# Designing a minibinder for a NACHT LRR and PYD domain-containing protein

The target sequence, from Euteleosteomorpha and possibly a single domain, is: MKDQSVQEEIREYLTSEDRSKILSLAHCSALAYTLQISEVVLDVFDLKEYKTSEEGRRRLLPAVRGCRKALLTDCELTDTSCEVLVPALSSNSSHLRELDLSNNDLKDSGVKLLSTGLGNPHCKLETLRSVFFYLISK

The starting 72-residue minibinder is: MSARVRRMLRMLGALIAALAQRGGGLSPKKIIRIYRENIKIAKKMIKKVNKEQKKELKEYIKILEEEIKKLQ

The predicted pose of the binder on its target:
């Protein structure tokens, strides 16, 4: 069945550590799920390592709860992306200690959403990088 | 102070205030660490921007450095 084929492809993707392949939206969803249910906590989740679309990056965001450091800099994240991040910040099962959201246009609404997650007693974040300078890079 | 720098400071301040609400608060040393990490990123950005943007980033850095001094 196609769902099992996608999951096997994700296992191969993870095992090989080859990040040159372009991930489909379905593979992004499957990868995020696999990383979330893994008993092994990632040291670093670097979103820029995954070749995919803006929507694919959004589907990968739930994986941040399974890592200690989330590098999300310059990933075209928006205020709607923050809705996906809030559970990762506020969940008792989150391992997240370090977050870099710099160079994303999150807007005031995105910061307001993030604030609800950051204020949660379960949030274990130790450092935050959020230089919201929108005219930079490239 | 430019409007953009004011917005950047307000947004960072909101995130720090939220972290402080987690119970147990947020120590001055942790706030200083957050400021220093943001200064580091801003300094990297300075090398890739035009004169007006560079001036804004330098103003942002200066203000964060002043905030660090208040906490020390």
């Amino acid at each position: 069945m196609k769902d099992q084929s996608v999951q096997e492809e994700i296992r191969e993707y993870l095992t090989s550590e080859d990040r040159s392949k372009i991930l489909s939206l379905a593979h992004c969803s499957a990868l995020a799920y696999t990383l979330q249910i893994s008993e092994v906590v990632l040291d670093v989740f670097d979103l820029k390592e995954y070749k995919t679309s803006e929507e694919g990056r959004r589907r990968l965001l739930p994986a941040v709860r399974g890592c200690r450091k989330a590098l999300l800099t310059d990933c075209e994240l928006t205020d709607t992306s923050c809705e996906v991040l809030v559970p990762a910040l506020s969940s008792n099962s989150s391992h997240l200690r370090e977050l870099d959201l710099s160079n994303n246009d999150l807007k005031d609404s995105g910061v307001k959403l993030l604030s609800t997650g950051l204020g949660n007693p379960h949030c274990k974040l130790e450092t935050l990088r959020s230089v919201f300078f929108y005219l930079i890079s490239k | 102070m430019s409007a953009r720098v004011r917005r950047m400071l307000r947004m960072l301040g909101a995130l720090i205030a939220a972290l402080a609400q987690r119970g147990g608060g947020l120590s001055p040393k942790k706030i200083i660490r957050i400021y220093r990490e943001n200064i580091k990123i801003a300094k990297k950005m300075i090398k890739k921007v035009n004169k007006e943007q560079k001036k804004e980033l330098k103003e942002y850095i200066k203000i964060l450095e002043e905030e660090i001094k208040k906490l020390q």

The site combines a target helix bearing D108, V111 and L118, a strand from T127 to R129, and a loop bearing V131, F132 and F133. The binder meets it with three helices. Residues numbered above 72 belong to the target, and all others named here belong to the binder.

Every structure and outcome here is a model's prediction, not a laboratory measurement. Each design modifies the best one so far, called the reference.

## Helix 1 and its neighbors

The first design swaps R to Y at position 10 and L to M at position 15. R10 forms a salt bridge with the target's D108, while L15 rests against V111, L118, L128 and F132. For this variant, predicted binding deteriorates sharply. No reliable pose emerges. Losing the charge pair may matter, but the swaps are not separated.

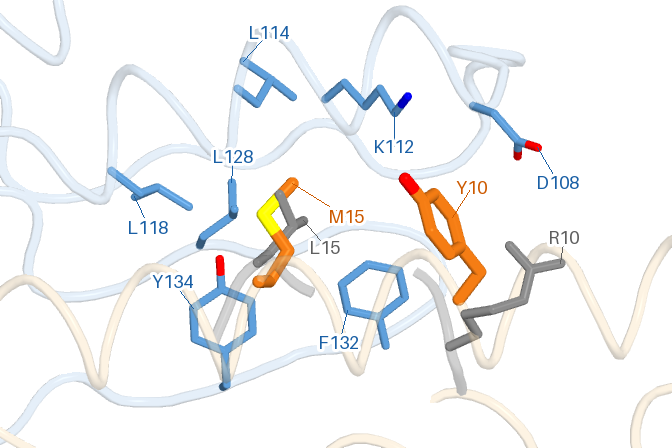
R10Y and L15M near target D108, L118 and F132, with old side chains gray, new ones orange and target residues blue. Each close-up shows one of several predicted models, with close polar atoms joined by dashes; the text counts only contacts that most of the models share.

Next comes R to F at position 7, where the arginine only grazes D108. Think of this as a large downgrade to predicted binding. The binder cannot be placed with confidence. So light a contact hardly explains this, though positive charge may help near D108.

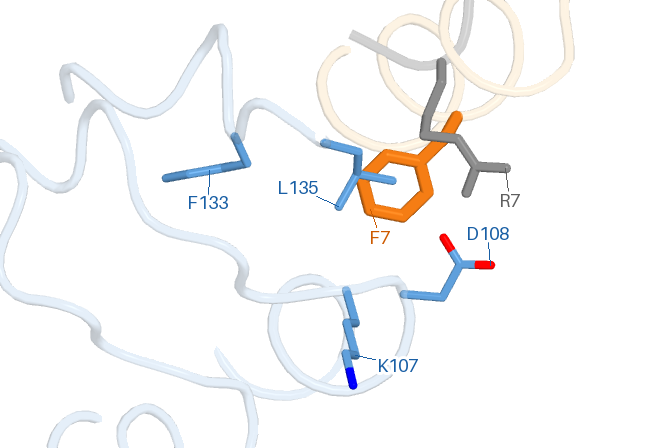
R7F near target K107, D108 and F133.

R4 lies against F133 and L135, and E37 pairs with R129. If we introduce R to Q at position 4 and E to F at position 37, we expect much looser binding. The pose becomes uncertain, perhaps because both ends of the site are disturbed together.

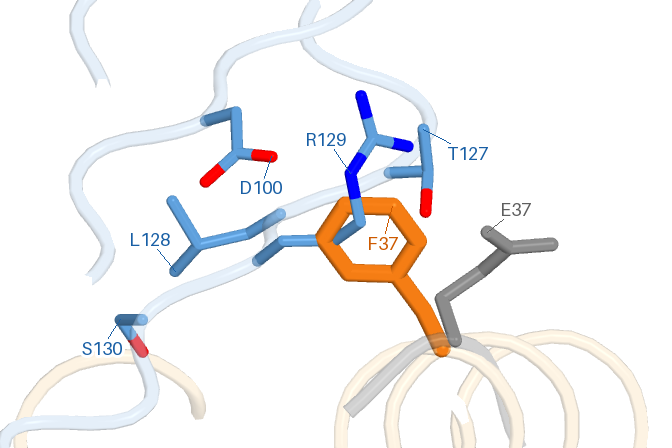
E37F, overlaid on the earlier pose, near target T127 and R129.

Another design takes R to L at position 4 and R to K at position 10, altering the partners of F133, L135 and D108. Binding probably deteriorates greatly. The binder shifts, and neither new residue keeps a steady contact. Retaining a positive charge at position 10 is apparently insufficient here.

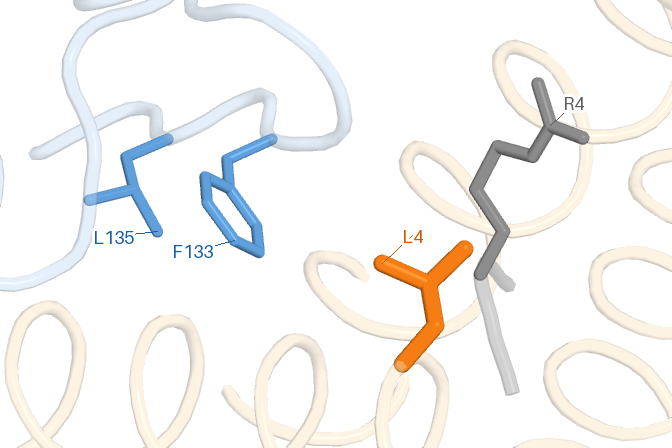
R4L beside target F133 and L135.

Now take R to W at position 4, beside F133 and L135, and A to I at position 42, which brushes V131. Think of the pair as a severe downgrade to modelled binding. In a shifted pose, W4 meets F132 and I42 has no lasting partner. The added bulk may not fit the original arrangement.

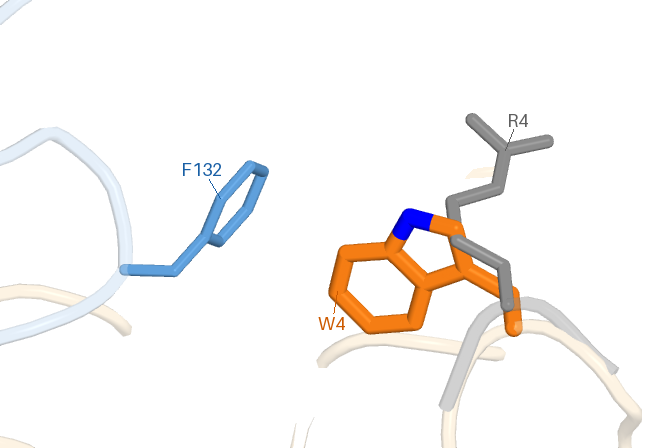
R4W near target F132, with the old binder overlaid on the new pose.

M11 touches K107, V111 and F132, while N38 hydrogen-bonds to the backbone of L128 and S130. With M to K at position 11 and N to W at position 38, we expect far looser binding. No convincing pose remains. Lysine may repel K107, and tryptophan cannot reproduce asparagine's hydrogen bonding.

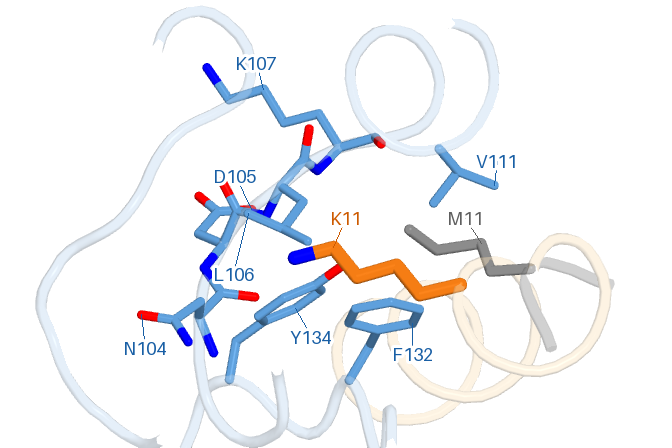
M11K, overlaid on the earlier pose, near target K107, V111 and F132.

The following swap is L to V at position 12, which just reaches S130. Predicted binding deteriorates. Valine keeps that faint touch, so contacts offer no explanation, though its lower helix propensity might.

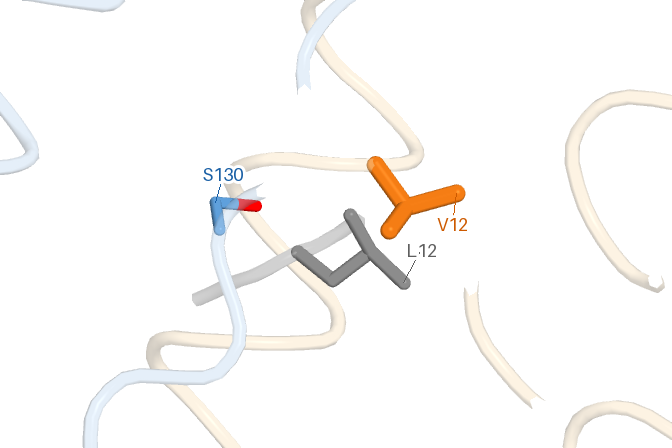
L12V beside target S130.

## The target strand and the loop before it

Consider R to V at position 33 and E to V at position 37. R33 skims T127, and E37 pairs with R129. Think of this as a major downgrade to predicted binding. Neither valine holds a target contact, possibly because both are too short.

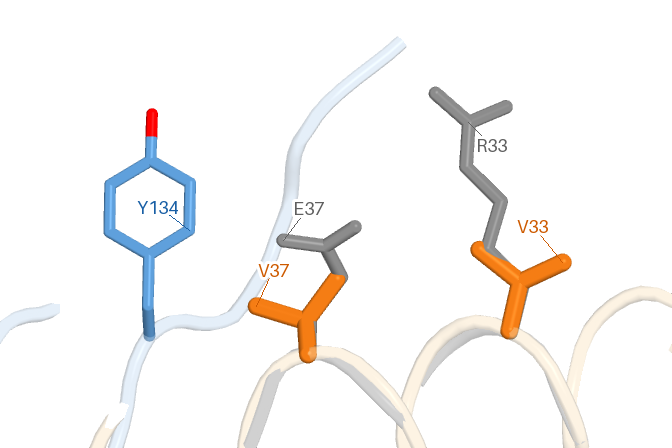
R33V and E37V with target Y134, the old binder overlaid on the new pose.

R22 hydrogen-bonds to the backbone of C123 and L125, and I41 sits against R129 and V131. If we introduce R to H at position 22 and I to L at position 41, we expect looser binding. L41 keeps the same partners, whereas H22 bonds to the L118 backbone instead. Histidine's shorter reach is a plausible cause, though untested alone.

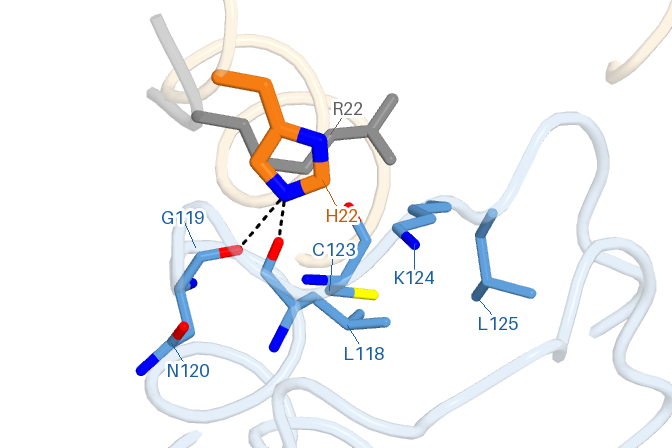
R22H near target L118, C123 and L125.

Next are A to R at position 18, which faces S115, and N to S at position 38, the backbone partner of L128 and S130. Binding probably deteriorates badly, and the pose is unresolved. Arginine may crowd the target helix, or serine may fall short of the strand.

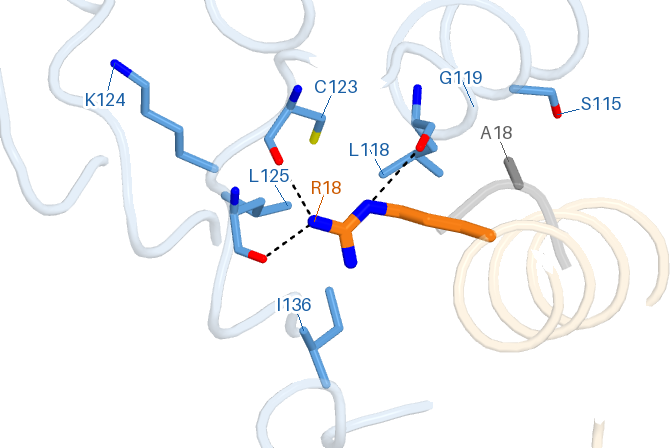
A18R near target S115, L118 and L125.

Now comes I to N at position 34, where isoleucine scarcely meets L128. Think of this as an upgrade to predicted binding. N34 hydrogen-bonds to the backbone of E126 and L128 and rests on T127, while the binder's K30 gains a salt bridge with E126. The amide likely satisfies exposed backbone groups that a hydrocarbon cannot. This design becomes the reference.

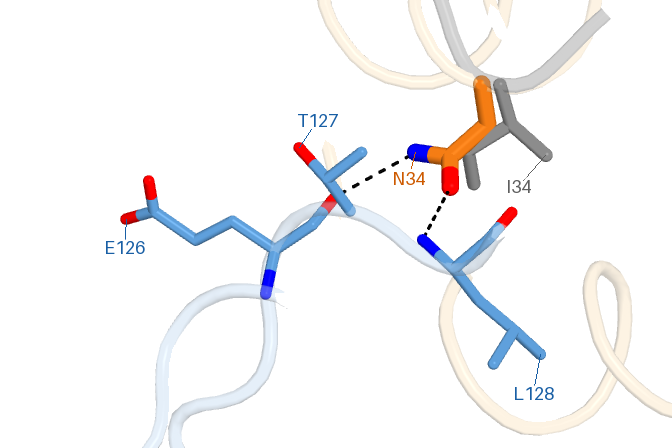
I34N beside target E126, T127 and L128.

In this reference, E37 touches T127 and pairs with R129. If we introduce E to K at position 37, we expect much looser binding. K37 retains both neighbors but puts positive charge beside R129, so repulsion is the likely cause.

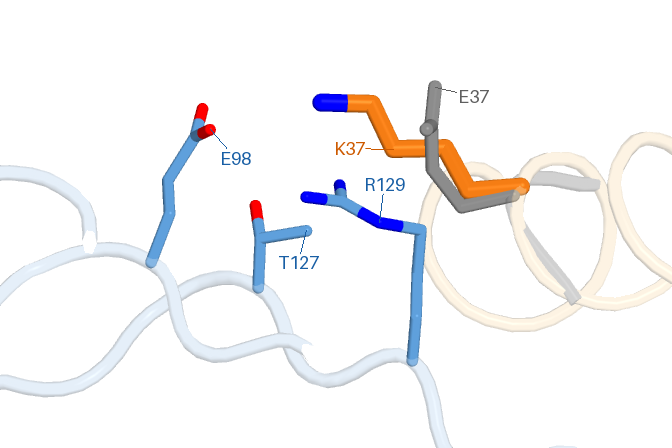
E37K near target E98, T127 and R129.

## The hydrophobic patch and its polar rim

The next design combines L to M at position 15, amid V111, L114, L118, L128 and F132, with E to I at position 37, opposite R129. Binding probably persists about unchanged, and the reference stays. M15 keeps part of the patch, and I37 lies against T127 and R129. The salt bridge thus seems dispensable in this combination.

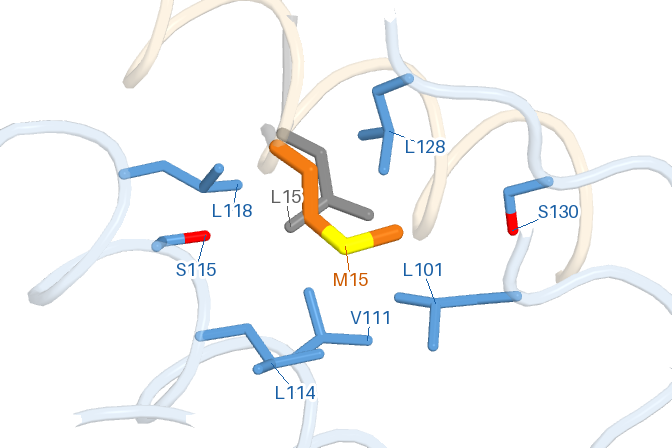
L15M among target L114, L118 and L128.

Compare L to K at position 15, in that same patch, plus R to Y at position 33, which grazes T127. Think of this as a steep downgrade to modelled binding. Y33 settles on T127, while K15 bonds to the L125 backbone and retains only L128 from the patch. A charge probably suits this greasy surface poorly.

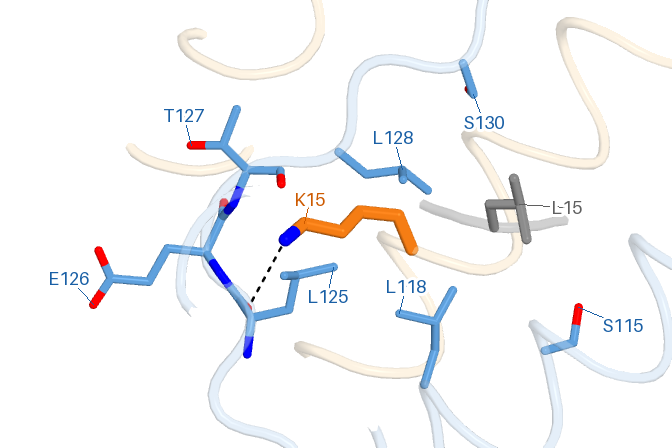
L15K near target L118, L125 and L128.

R7 pairs with D105 in the reference, as E37 does with R129. With R to E at position 7 and E to D at position 37, we expect looser binding. D37 keeps the salt bridge but loses T127, and E7 sits near the similarly charged D108. Either could contribute.

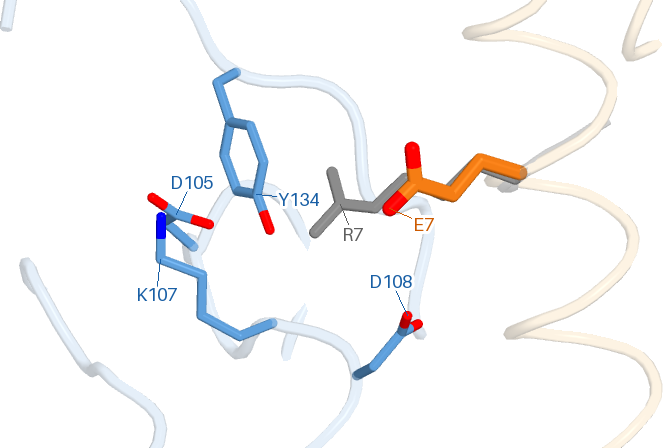
R7E near target D105, K107 and D108.

Now take M to Q at position 11, which touches K107, V111 and F132, and A to I at position 14, which barely reaches V111 and S115. Predicted binding improves. Q11 hydrogen-bonds to D108 while keeping V111 and F132, and I14 leans on V111. Both plausibly suit this boundary between polar and nonpolar surface, and the pair enters the reference.

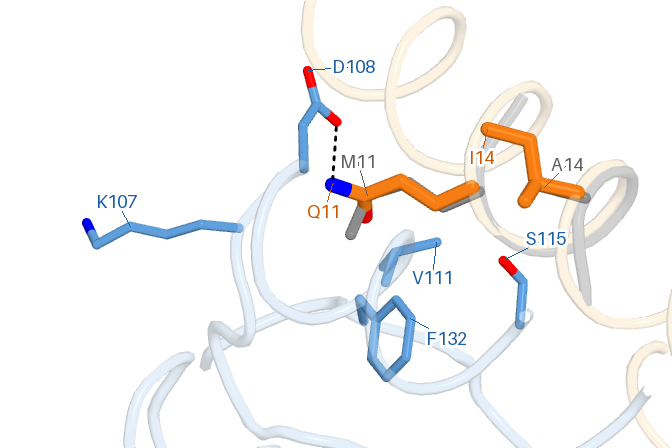
M11Q and A14I near target D108, V111 and F132.

Next we swap L to F at position 15, in the hydrophobic patch, and L to M at position 19, now beside L125 and E126. Think of this as roughly neutral for predicted binding. F15 gains S130 but loses S115 and F132, while M19 trades E126 for L118. The changes may cancel, and neither is kept.

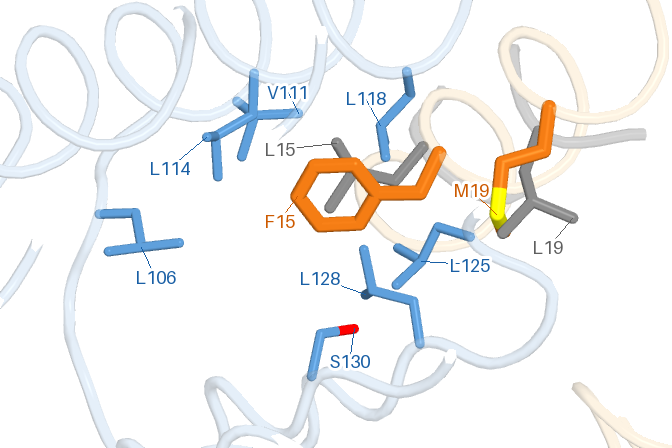
L15F and L19M near target L114, L118, L125 and L128.

Q11 bonds to D108, and I41 contacts R129 and V131. If we introduce Q to M at position 11 and I to E at position 41, we expect steady binding. M11 regains K107, and E41 keeps its neighbors but approaches the acidic D100. New contacts from the binder's Q53 and E56 to Y134 may compensate. The reference stands.

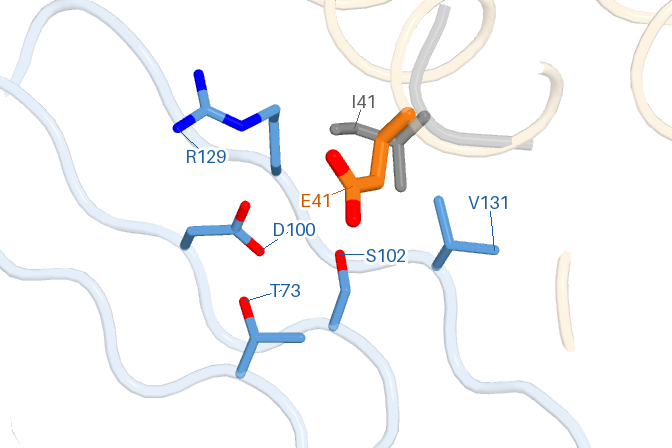
I41E near target D100, R129 and V131.

Another design pairs L to M at position 19, beside L125 and E126, with I to V at position 41, against R129 and V131. Binding probably improves. M19 spans L118, L125, E126 and L128, V41 keeps both partners, and K30 regains its bridge to E126. Flexible methionine may fill the space better, but it brought no net gain alongside F15, so credit stays with the pair. Both are kept.

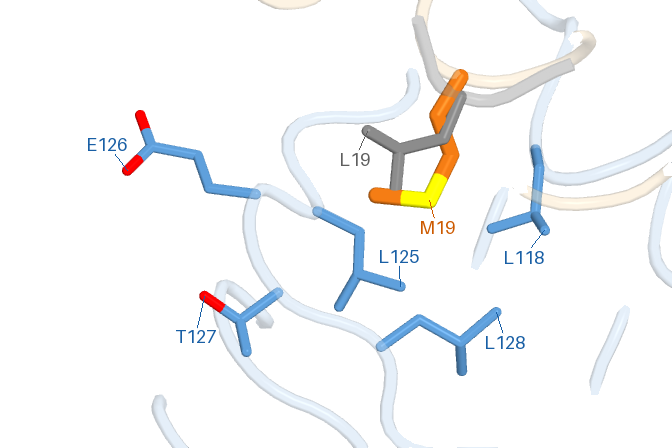
L19M near target L118, L125, E126 and L128.

## The whole interface

That design is the best overall, with a confidently modelled interface and far better predicted binding than the start. It carries Q11, I14, M19, N34 and V41.

Its sequence is: MSARVRRMLRQLGILIAAMAQRGGGLSPKKIIRNYRENIKVAKKMIKKVNKEQKKELKEYIKILEEEIKKLQ

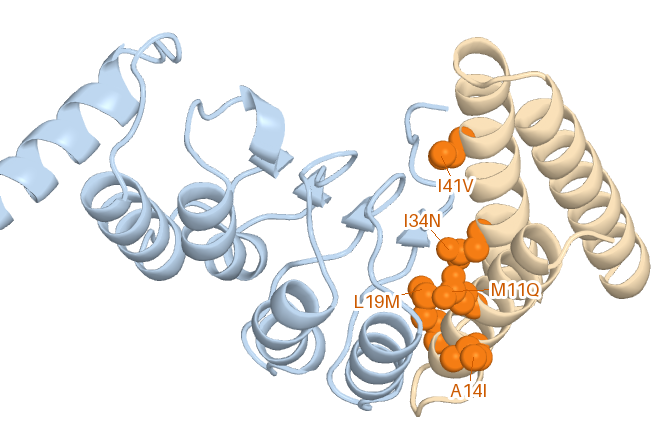
The final complex, with the target pale blue, the binder pale orange and the changed side chains as orange spheres.

The predictions favor a nonpolar center, with binder L15, I14 and M19 covering the target from V111 to L128, and V41 and M45 against V131. Along the exposed target backbone they favor hydrogen bonders: N34, which helps on its own, alongside N38 and R22. At the rim they favor R7, R10 and Q11 facing D108, K30 facing E126, and glutamate, or possibly isoleucine, at position 37.

They disfavor lysine at 37, phenylalanine at 7 and valine at 12, each tested alone. Evidence from paired swaps also cautions against charge at 15, acid at 7, and replacing R4, R10, R22 or N38.